Researcher: An arginine at the end of a helix stands out in this site, on a thioredoxin family protein from an unclassified Anabaena. The binder is an antibody Fv.

The target sequence is: MQAHQAKYPQIVNAEELQELISRSDLLLLVVFFSPVCGPSHLIESVLADVSVKMQSKVKIVKIDSEAYSNLASHYQVHPLPTLLVFQDGKLIGKIEEEESKKLMSSANLIQRLQPFMKNHSVAD

The starting binder is: VH: EVQLVESGGGLVQPGGSLRLSCAASGFTLSDYIMSWVRQAPGKGLEWVSLITVFGLTGYADSVKGRFIISRDNSKNTLYLQMNSLRAEDTAVYYCARTGRLNRFDVWGQGTTVTVSS VL: DIQLTQSPSFLSASVGDRVTITCRASQGSNSVFAWYQQKPGKAPKLLIYGATNLHSGVPSRFSGSGSGTEFKLTISSLQPEDFATYYCQQSKSWRSITFGQGTRLEIK

A model of the two together, with the target as the first chain:
Amino acid sequence: MQAHQAKYPQIVNAEELQELISRSDLLLLVVFFSPVCGPSHLIESVLADVSVKMQSKVKIVKIDSEAYSNLASHYQVHPLPTLLVFQDGKLIGKIEEEESKKLMSSANLIQRLQPFMKNHSVAD
Amino acid sequence: EVQLVESGGGLVQPGGSLRLSCAASGFTLSDYIMSWVRQAPGKGLEWVSLITVFGLTGYADSVKGRFIISRDNSKNTLYLQMNSLRAEDTAVYYCARTGRLNRFDVWGQGTTVTVSS
Amino acid sequence: DIQLTQSPSFLSASVGDRVTITCRASQGSNSVFAWYQQKPGKAPKLLIYGATNLHSGVPSRFSGSGSGTEFKLTISSLQPEDFATYYCQQSKSWRSITFGQGTRLEIK
Repeated sequence: MQAHQAKYPQIVNAEELQELISRSDLLLLVVFFSPVCGPSHLIESVLADVSVKMQSKVKIVKIDSEAYSNLASHYQVHPLPTLLVFQDGKLIGKIEEEESKKLMSSANLIQRLQPFMKNHSVAD
Repeated sequence: EVQLVESGGGLVQPGGSLRLSCAASGFTLSDYIMSWVRQAPGKGLEWVSLITVFGLTGYADSVKGRFIISRDNSKNTLYLQMNSLRAEDTAVYYCARTGRLNRFDVWGQGTTVTVSS
Repeated sequence: DIQLTQSPSFLSASVGDRVTITCRASQGSNSVFAWYQQKPGKAPKLLIYGATNLHSGVPSRFSGSGSGTEFKLTISSLQPEDFATYYCQQSKSWRSITFGQGTRLEIK
């Protein structure tokens, strides 16, 4: 009954994010945002919807790019929002603002995530 | 070829300082959690310190406040600055790469630190 | 910190034997476990991670099991190259890492 309420992705600090990267069995989507940048807020409803629809396959969290600018620079996070894709403790992909119009719908984001969902459609 | 090579060990007096280096090849060091693990003569393994991709650090209680882990991404090198050394810090010091579930999947061959008066 | 106690501390066995080494944690939590082999003068090598996962290149005679506070490493048929010291490792969190005291496995 309660499983279909909108669930906005949690904002995490660096310690919480490190624990998720170290432990998660799911594909981990890390969304860099800025609390003072309008475009980075536009994706929140999409993220909430994808989080619910893919809850058994994907974990989505957000991290403040302003608070963690060294980390953002390390991953060459330039446009906001930028989404980093982690699997098995490793960065395996990045989804950037240049494609943000594709990120304005849950269907488009889910489609963009398909290559990261094991890409085993031909191997397994 | 994934490899870790430690250097900088030696003999030092109690209260002295020493800096260990760990050169990584075959992978980008800053993409991984990196650890120092030590082993005193005839004893078991003891985790010493780590630095995360995000630059967060952790230390064993026995070294907290005396040891400083750092890295230089441009040189692909991990460091351990050891200050206020004590006899009980005498050990082989290993550099290790840390994967998911905190597994140490790549180890160097170690560098020996001897603290003796 | 979580303390790890391995038993036995020392084991004498023959080639072909089945051996089991136990690692007990002082408290249970969301800790994850790994097992390492170390030969004299050499760095440790990873055998098992996440309590049960065999690391790439490790022979299938090695296996890991357990949950909660008790974890086991089993060698199903001991080979000459398996005589070494074995360590368990737990991680309660990304910065809380401890090792067991070691189990020395020698030829009988």

How does the binder hold that arginine?

Modeller: Backbone groups of L:N30, L:S91 and L:K92 hydrogen-bond to it, at R23. Every structure and binding change here is a prediction, not a measurement. H: and L: mark heavy and light chains, unprefixed residues are the target's, and numbering is sequential along each chain. Each candidate faces the incumbent, the best design so far.

Researcher: Is the H:I33->Q candidate predicted to bind more tightly than the starting design?

Modeller: No, predicted binding is essentially unchanged, so the starting design stays. In CDR-H1, isoleucine rests against Q18, whereas glutamine hydrogen-bonds to it. H:R103 gains a salt bridge with D88 and H:F54 loses A14, so gains and losses may cancel.

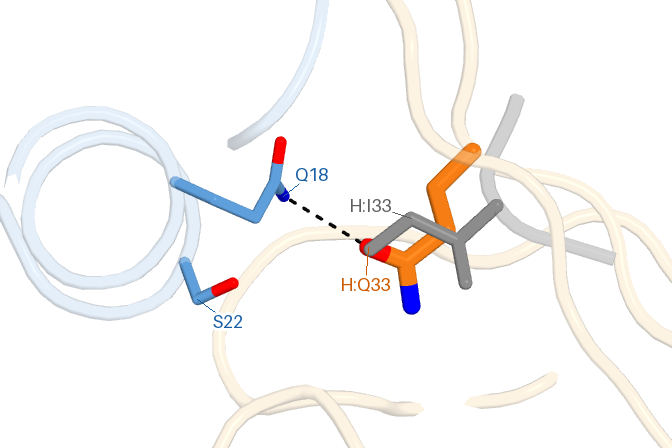
H:I33->Q beside Q18 and S22, with the old side chain gray, the new one orange and target residues blue. Dashes in these pictures mark polar contacts in a single prediction; the text follows the consensus of the predictions, so the two can differ.

Researcher: Suppose L:S93->D were present. Would the modelled binder be poorer?

Modeller: No, it is predicted to be about as good. This CDR-L3 position only grazes E19 and R23 with either side chain. The added charge forms no salt bridge, and serine stays.

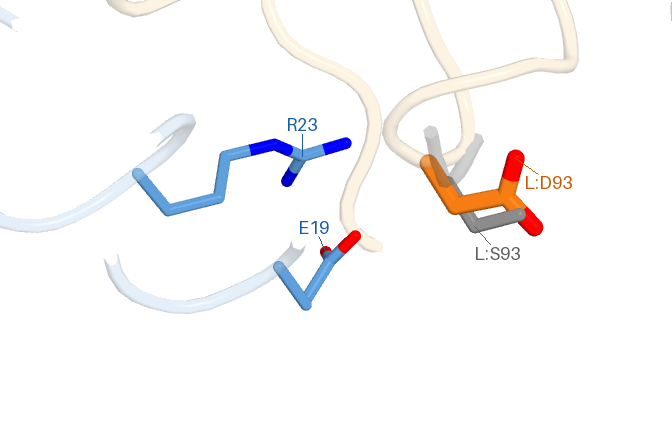
L:S93->D with E19 and R23.

Researcher: Is H:L56->R expected to engage the target more strongly?

Modeller: No, far less strongly in the prediction. The CDR-H2 leucine lies against A14 and E15. Arginine might seem a natural partner for that glutamate, but the candidate has no reliable docked arrangement. Losing leucine's compact, nonpolar fit is a plausible cause.

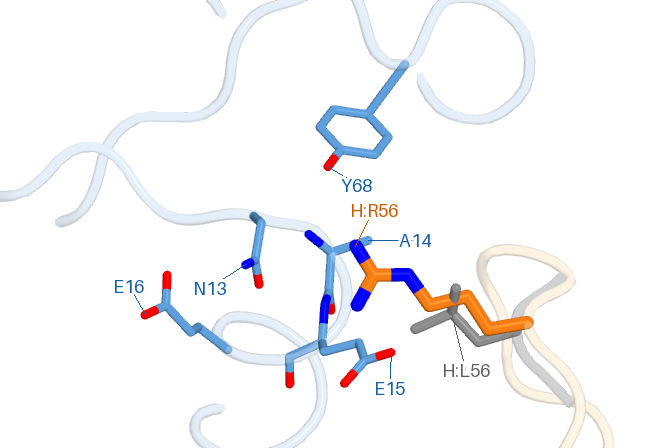
H:L56->R overlaid on the incumbent's pose, near A14, E15 and E16.

Researcher: Before H:L56->I goes on an order sheet, does it hurt predicted binding?

Modeller: Yes, predicted binding suffers. Isoleucine keeps A14 but loses E15. It is similarly hydrophobic but branches closer to the backbone, which suggests that leucine's shape matters. Leucine stays.

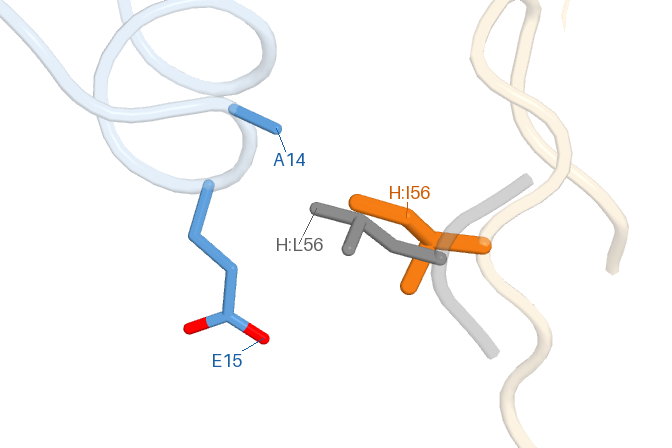
H:L56->I with A14 and E15.

Researcher: Does H:D31->L + H:N102->V bind more tightly in the model?

Modeller: No, computed binding is far weaker. H:D31 in CDR-H1 only brushes H74, and H:N102 in CDR-H3 only brushes S22, yet the candidate cannot be placed dependably. Those faint contacts don't explain the loss, and neither replacement can be blamed alone.

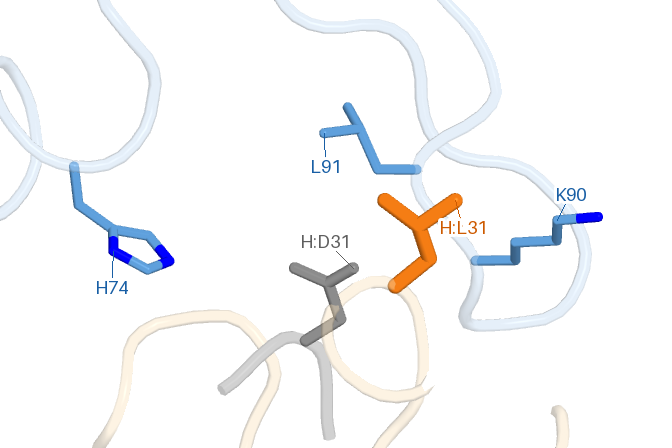
The H:D31->L replacement near H74, K90 and L91.

Researcher: Suppose H:L101->I were present. Would you expect a poorer binder?

Modeller: Yes, a much poorer one is predicted, with an uncertain binding mode. This CDR-H3 leucine leans on R23 while its backbone hydrogen-bonds to that of S22. Branching next to the main chain may disturb that close approach.

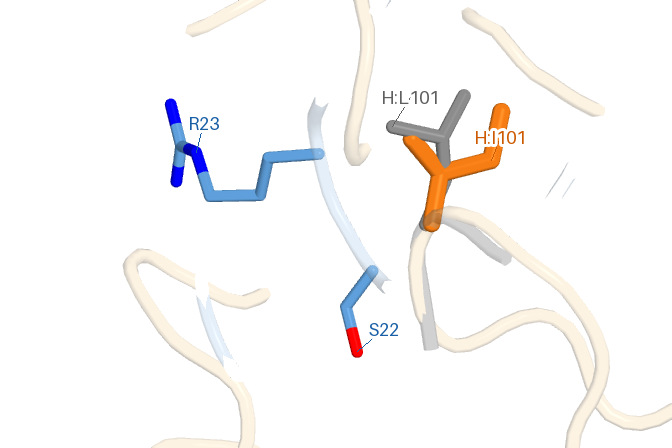
H:L101->I with S22 and R23.

Researcher: Will H:Y32->I + H:L101->P let the modelled binder engage more strongly?

Modeller: No, far less strongly, and no convincing complex emerges. H:Y32 only skims K90. Proline removes the leucine beside R23 and restricts the backbone that meets S22. That fits the sensitivity of H:L101, although this pair doesn't isolate the cause.

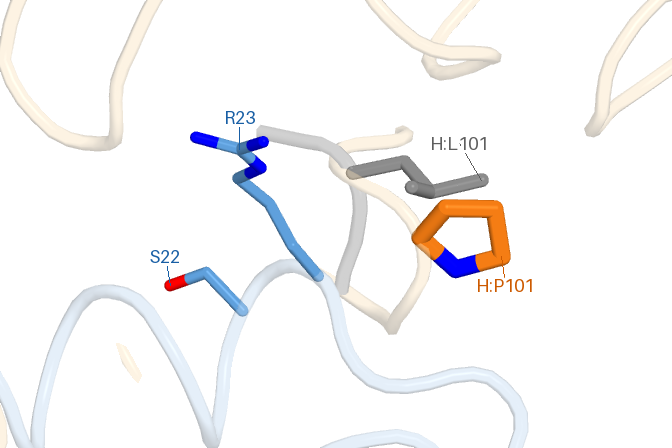
The H:L101->P replacement beside S22 and R23.

Researcher: Before anyone orders H:F54->I, is it predicted to hurt binding?

Modeller: No, it helps in the prediction, and this candidate becomes the incumbent. The CDR-H2 phenylalanine occupies a largely hydrophobic patch formed by A14, L17, Q18, I21, L71 and Y75. Isoleucine keeps all but I21. Meanwhile, H:T52 gains a hydrogen bond to Q18, and the H:V53 backbone gains one to Y75. The smaller side chain may let the loop settle better, even though H:R100 loses its salt bridge with D25.

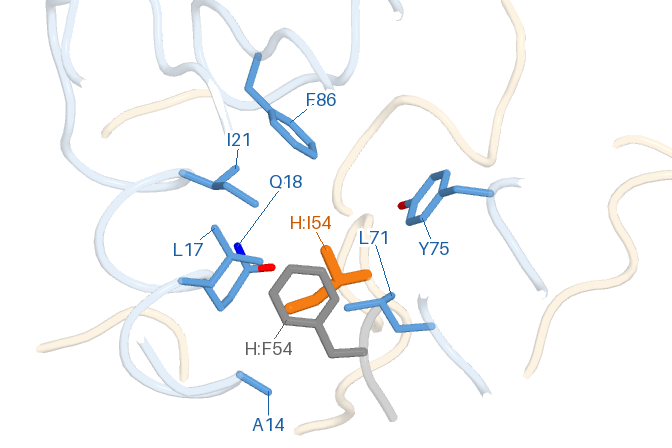
H:F54->I among A14, L17, Q18, I21, L71, Y75 and F86.

Researcher: Is H:D31->N + H:T52->A predicted to bind more tightly than this incumbent?

Modeller: Yes, predicted binding is tighter, and both replacements carry forward. H:D31 makes only glancing contact with G89, K90 and L91, whereas asparagine nestles against L91, with a hydrogen bond between their backbones. Alanine still touches Q18 but gives up threonine's hydrogen bond. A neutral residue may suit the strand edge around L91, though the credit belongs to the pair.

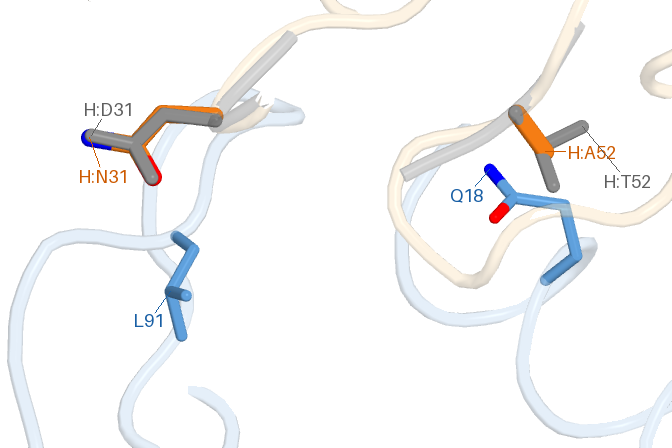
H:D31->N + H:T52->A with Q18 and L91.

Researcher: Suppose H:R100->K were present. Would the computed binder be poorer?

Modeller: Yes, poorer by prediction, so arginine stays. From CDR-H3, it forms a salt bridge with D88 and a hydrogen bond to the R23 backbone. Lysine bridges both D25 and D88 and bonds to the S24 backbone instead. However, H:N31 loses L91 and H:V53 loses F86, so shifts in neighbouring loops may outweigh the added charge pairing.

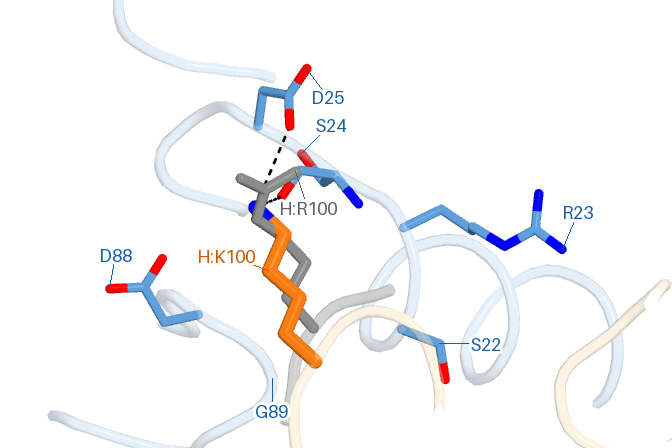
H:R100->K near R23, S24, D25 and D88.

Researcher: Is H:R100->G expected to engage the target more strongly?

Modeller: No, about as strongly in the model, and the incumbent stands. Glycine gives up all of arginine's side-chain contacts and makes a backbone-to-backbone hydrogen bond with D88. The salt bridge therefore looks dispensable, and lysine's setback probably reflects an awkward fit.

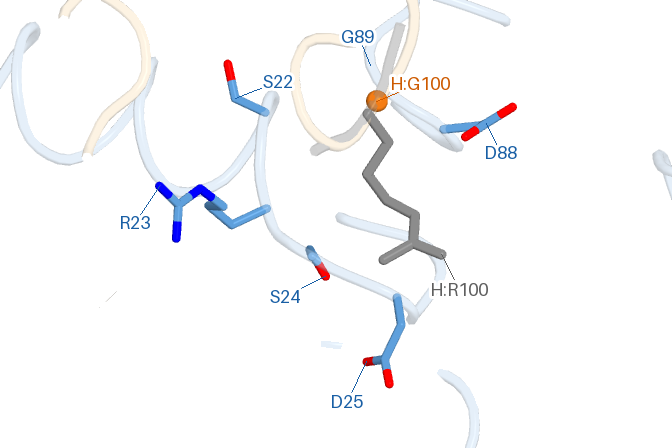
H:R100->G near R23, S24, D25 and D88.

Researcher: Before H:A52->L + H:L56->P is ordered, does it hurt modelled binding?

Modeller: Yes, predicted binding suffers badly, with no trustworthy placement on the target. Leucine adds bulk where alanine meets Q18, while proline removes the leucine covering A14 and E15 and constrains CDR-H2. Either change could be responsible.

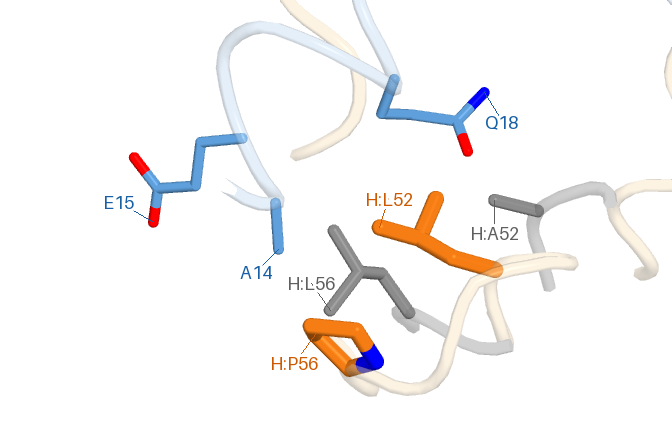
H:A52->L + H:L56->P with A14, E15 and Q18.

Researcher: Does H:N31->E + H:A52->T bind more tightly in the prediction?

Modeller: No, predicted binding is weaker, and neither is kept. Threonine recovers its hydrogen bond to Q18, but glutamate loses asparagine's hold on L91 and merely brushes G89 and K90. This roughly reverses the earlier pair, suggesting that the L91 contact is worth more than that hydrogen bond, though again the effects are entangled.

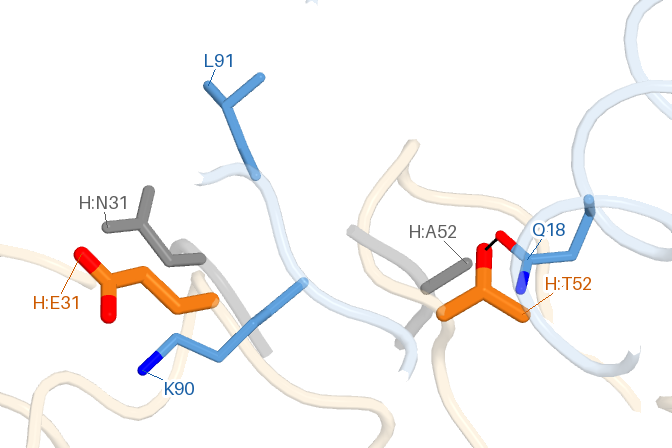
H:N31->E + H:A52->T with Q18, K90 and L91.

Researcher: Suppose L:S56->G were present. Would you predict a poorer binder?

Modeller: No, one about as good as before. Neither serine nor glycine at this CDR-L2 position keeps a lasting contact with the target, so there is little to gain or lose. Serine stays.

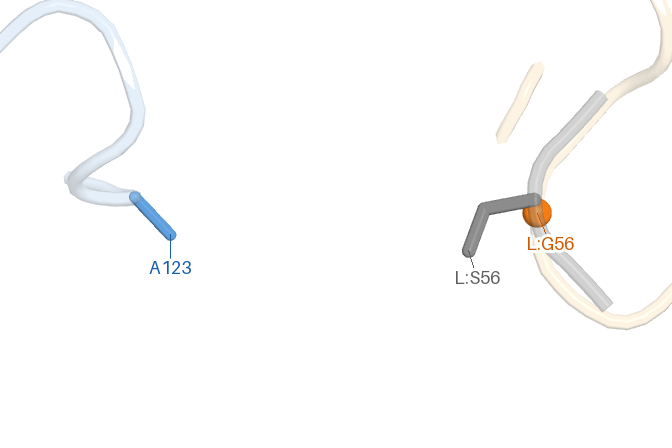
L:S56->G with A123.

Researcher: Will H:G99->L let the binder engage more strongly in the model?

Modeller: Yes, more strongly by prediction, making this the incumbent. The CDR-H3 glycine just reaches D88. Leucine brushes D88 and K90, and neighbouring H:R100 gains contact with S24. These contacts are too light to explain much, but replacing a flexible glycine may steady the loop.

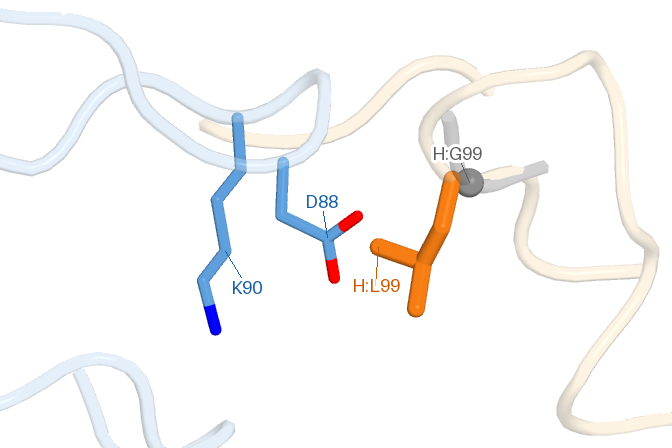
H:G99->L with D88 and K90.

Researcher: Before H:A52->S joins an order, is it expected to hurt binding?

Modeller: No, it is computed to be essentially neutral, so alanine stays. Serine keeps alanine's contact with Q18 and adds a hydrogen bond, while H:I54 loses touch with Q18. A small residue seems sufficient, with or without a hydroxyl.

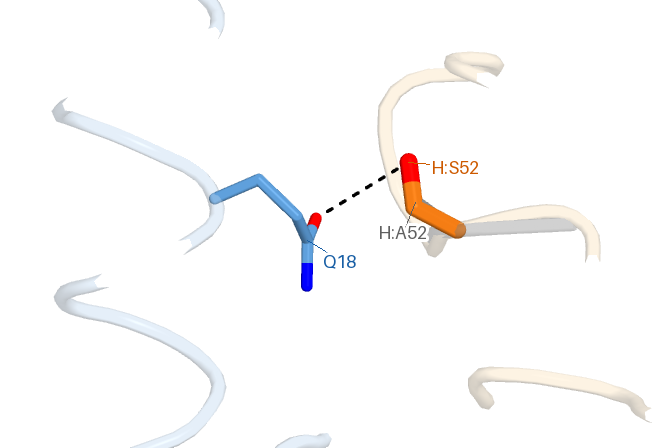
H:A52->S with Q18.

Researcher: Is L:V32->S predicted to bind more tightly than the incumbent?

Modeller: No, predicted binding is essentially unchanged, and valine stays. In CDR-L1 it lightly touches R23. Serine makes no persistent contact, and H:L101 also loses its packing against R23. Those nonpolar contacts appear less important than the rest of the arginine's surroundings.

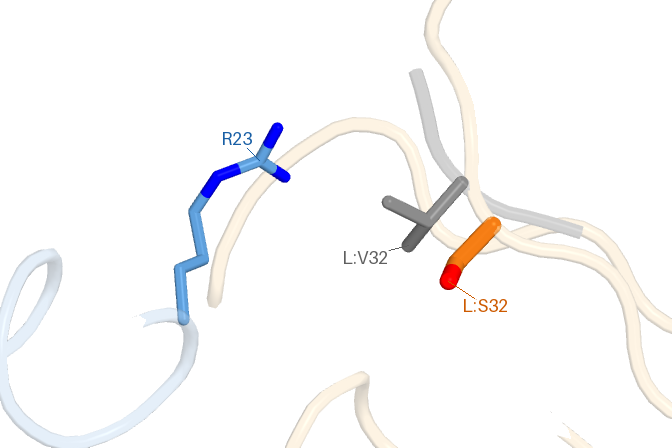
L:V32->S with R23.

Researcher: Which design comes out best overall?

Modeller: The one carrying H:D31->N + H:T52->A + H:F54->I + H:G99->L. It is predicted to bind far better than the starting design, with a confidently modelled interface.

Its sequence is: VH: EVQLVESGGGLVQPGGSLRLSCAASGFTLSNYIMSWVRQAPGKGLEWVSLIAVIGLTGYADSVKGRFIISRDNSKNTLYLQMNSLRAEDTAVYYCARTLRLNRFDVWGQGTTVTVSS VL: DIQLTQSPSFLSASVGDRVTITCRASQGSNSVFAWYQQKPGKAPKLLIYGATNLHSGVPSRFSGSGSGTEFKLTISSLQPEDFATYYCQQSKSWRSITFGQGTRLEIK

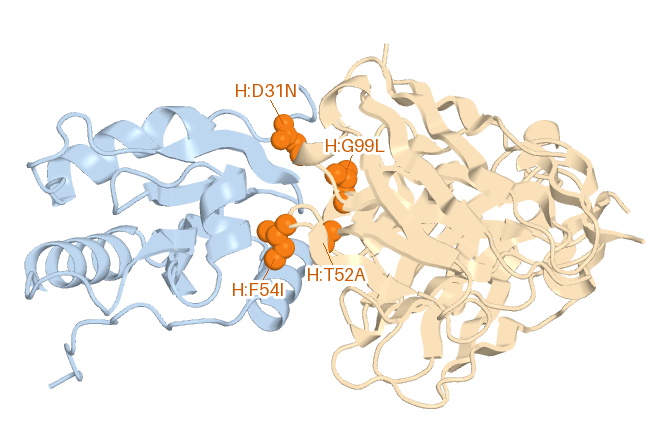
The whole final complex, with the target pale blue, the binder pale orange and side chains that differ from the start as orange spheres.

Researcher: What does this target want from a binder?

Modeller: The predictions favor a close fit of shape and backbone. CDR-H2 covers the patch around A14, L17, Q18 and L71, preferring isoleucine to phenylalanine at H:54, with leucine at H:56 and a small residue at H:52. Asparagine at H:31 meets L91, though its benefit appears only alongside alanine at H:52. In CDR-H3, leucine is favored at H:99 and at H:101, whose backbone bonds to S22. H:100 accepts arginine or glycine beside D88.

The light chain surrounds R23 with backbone hydrogen bonds, sets L:W94 against E15, Q18 and E19, and pairs L:R95 with E15. Those contacts persist, but no candidate tests them directly.

The predictions argue against isoleucine at H:56 or H:101, arginine at H:56 and lysine at H:100. Proline at H:56 or H:101 is also suspect, though it appears only in pairs. On this surface, an extra hydrogen bond or salt bridge is not enough to predict tighter binding.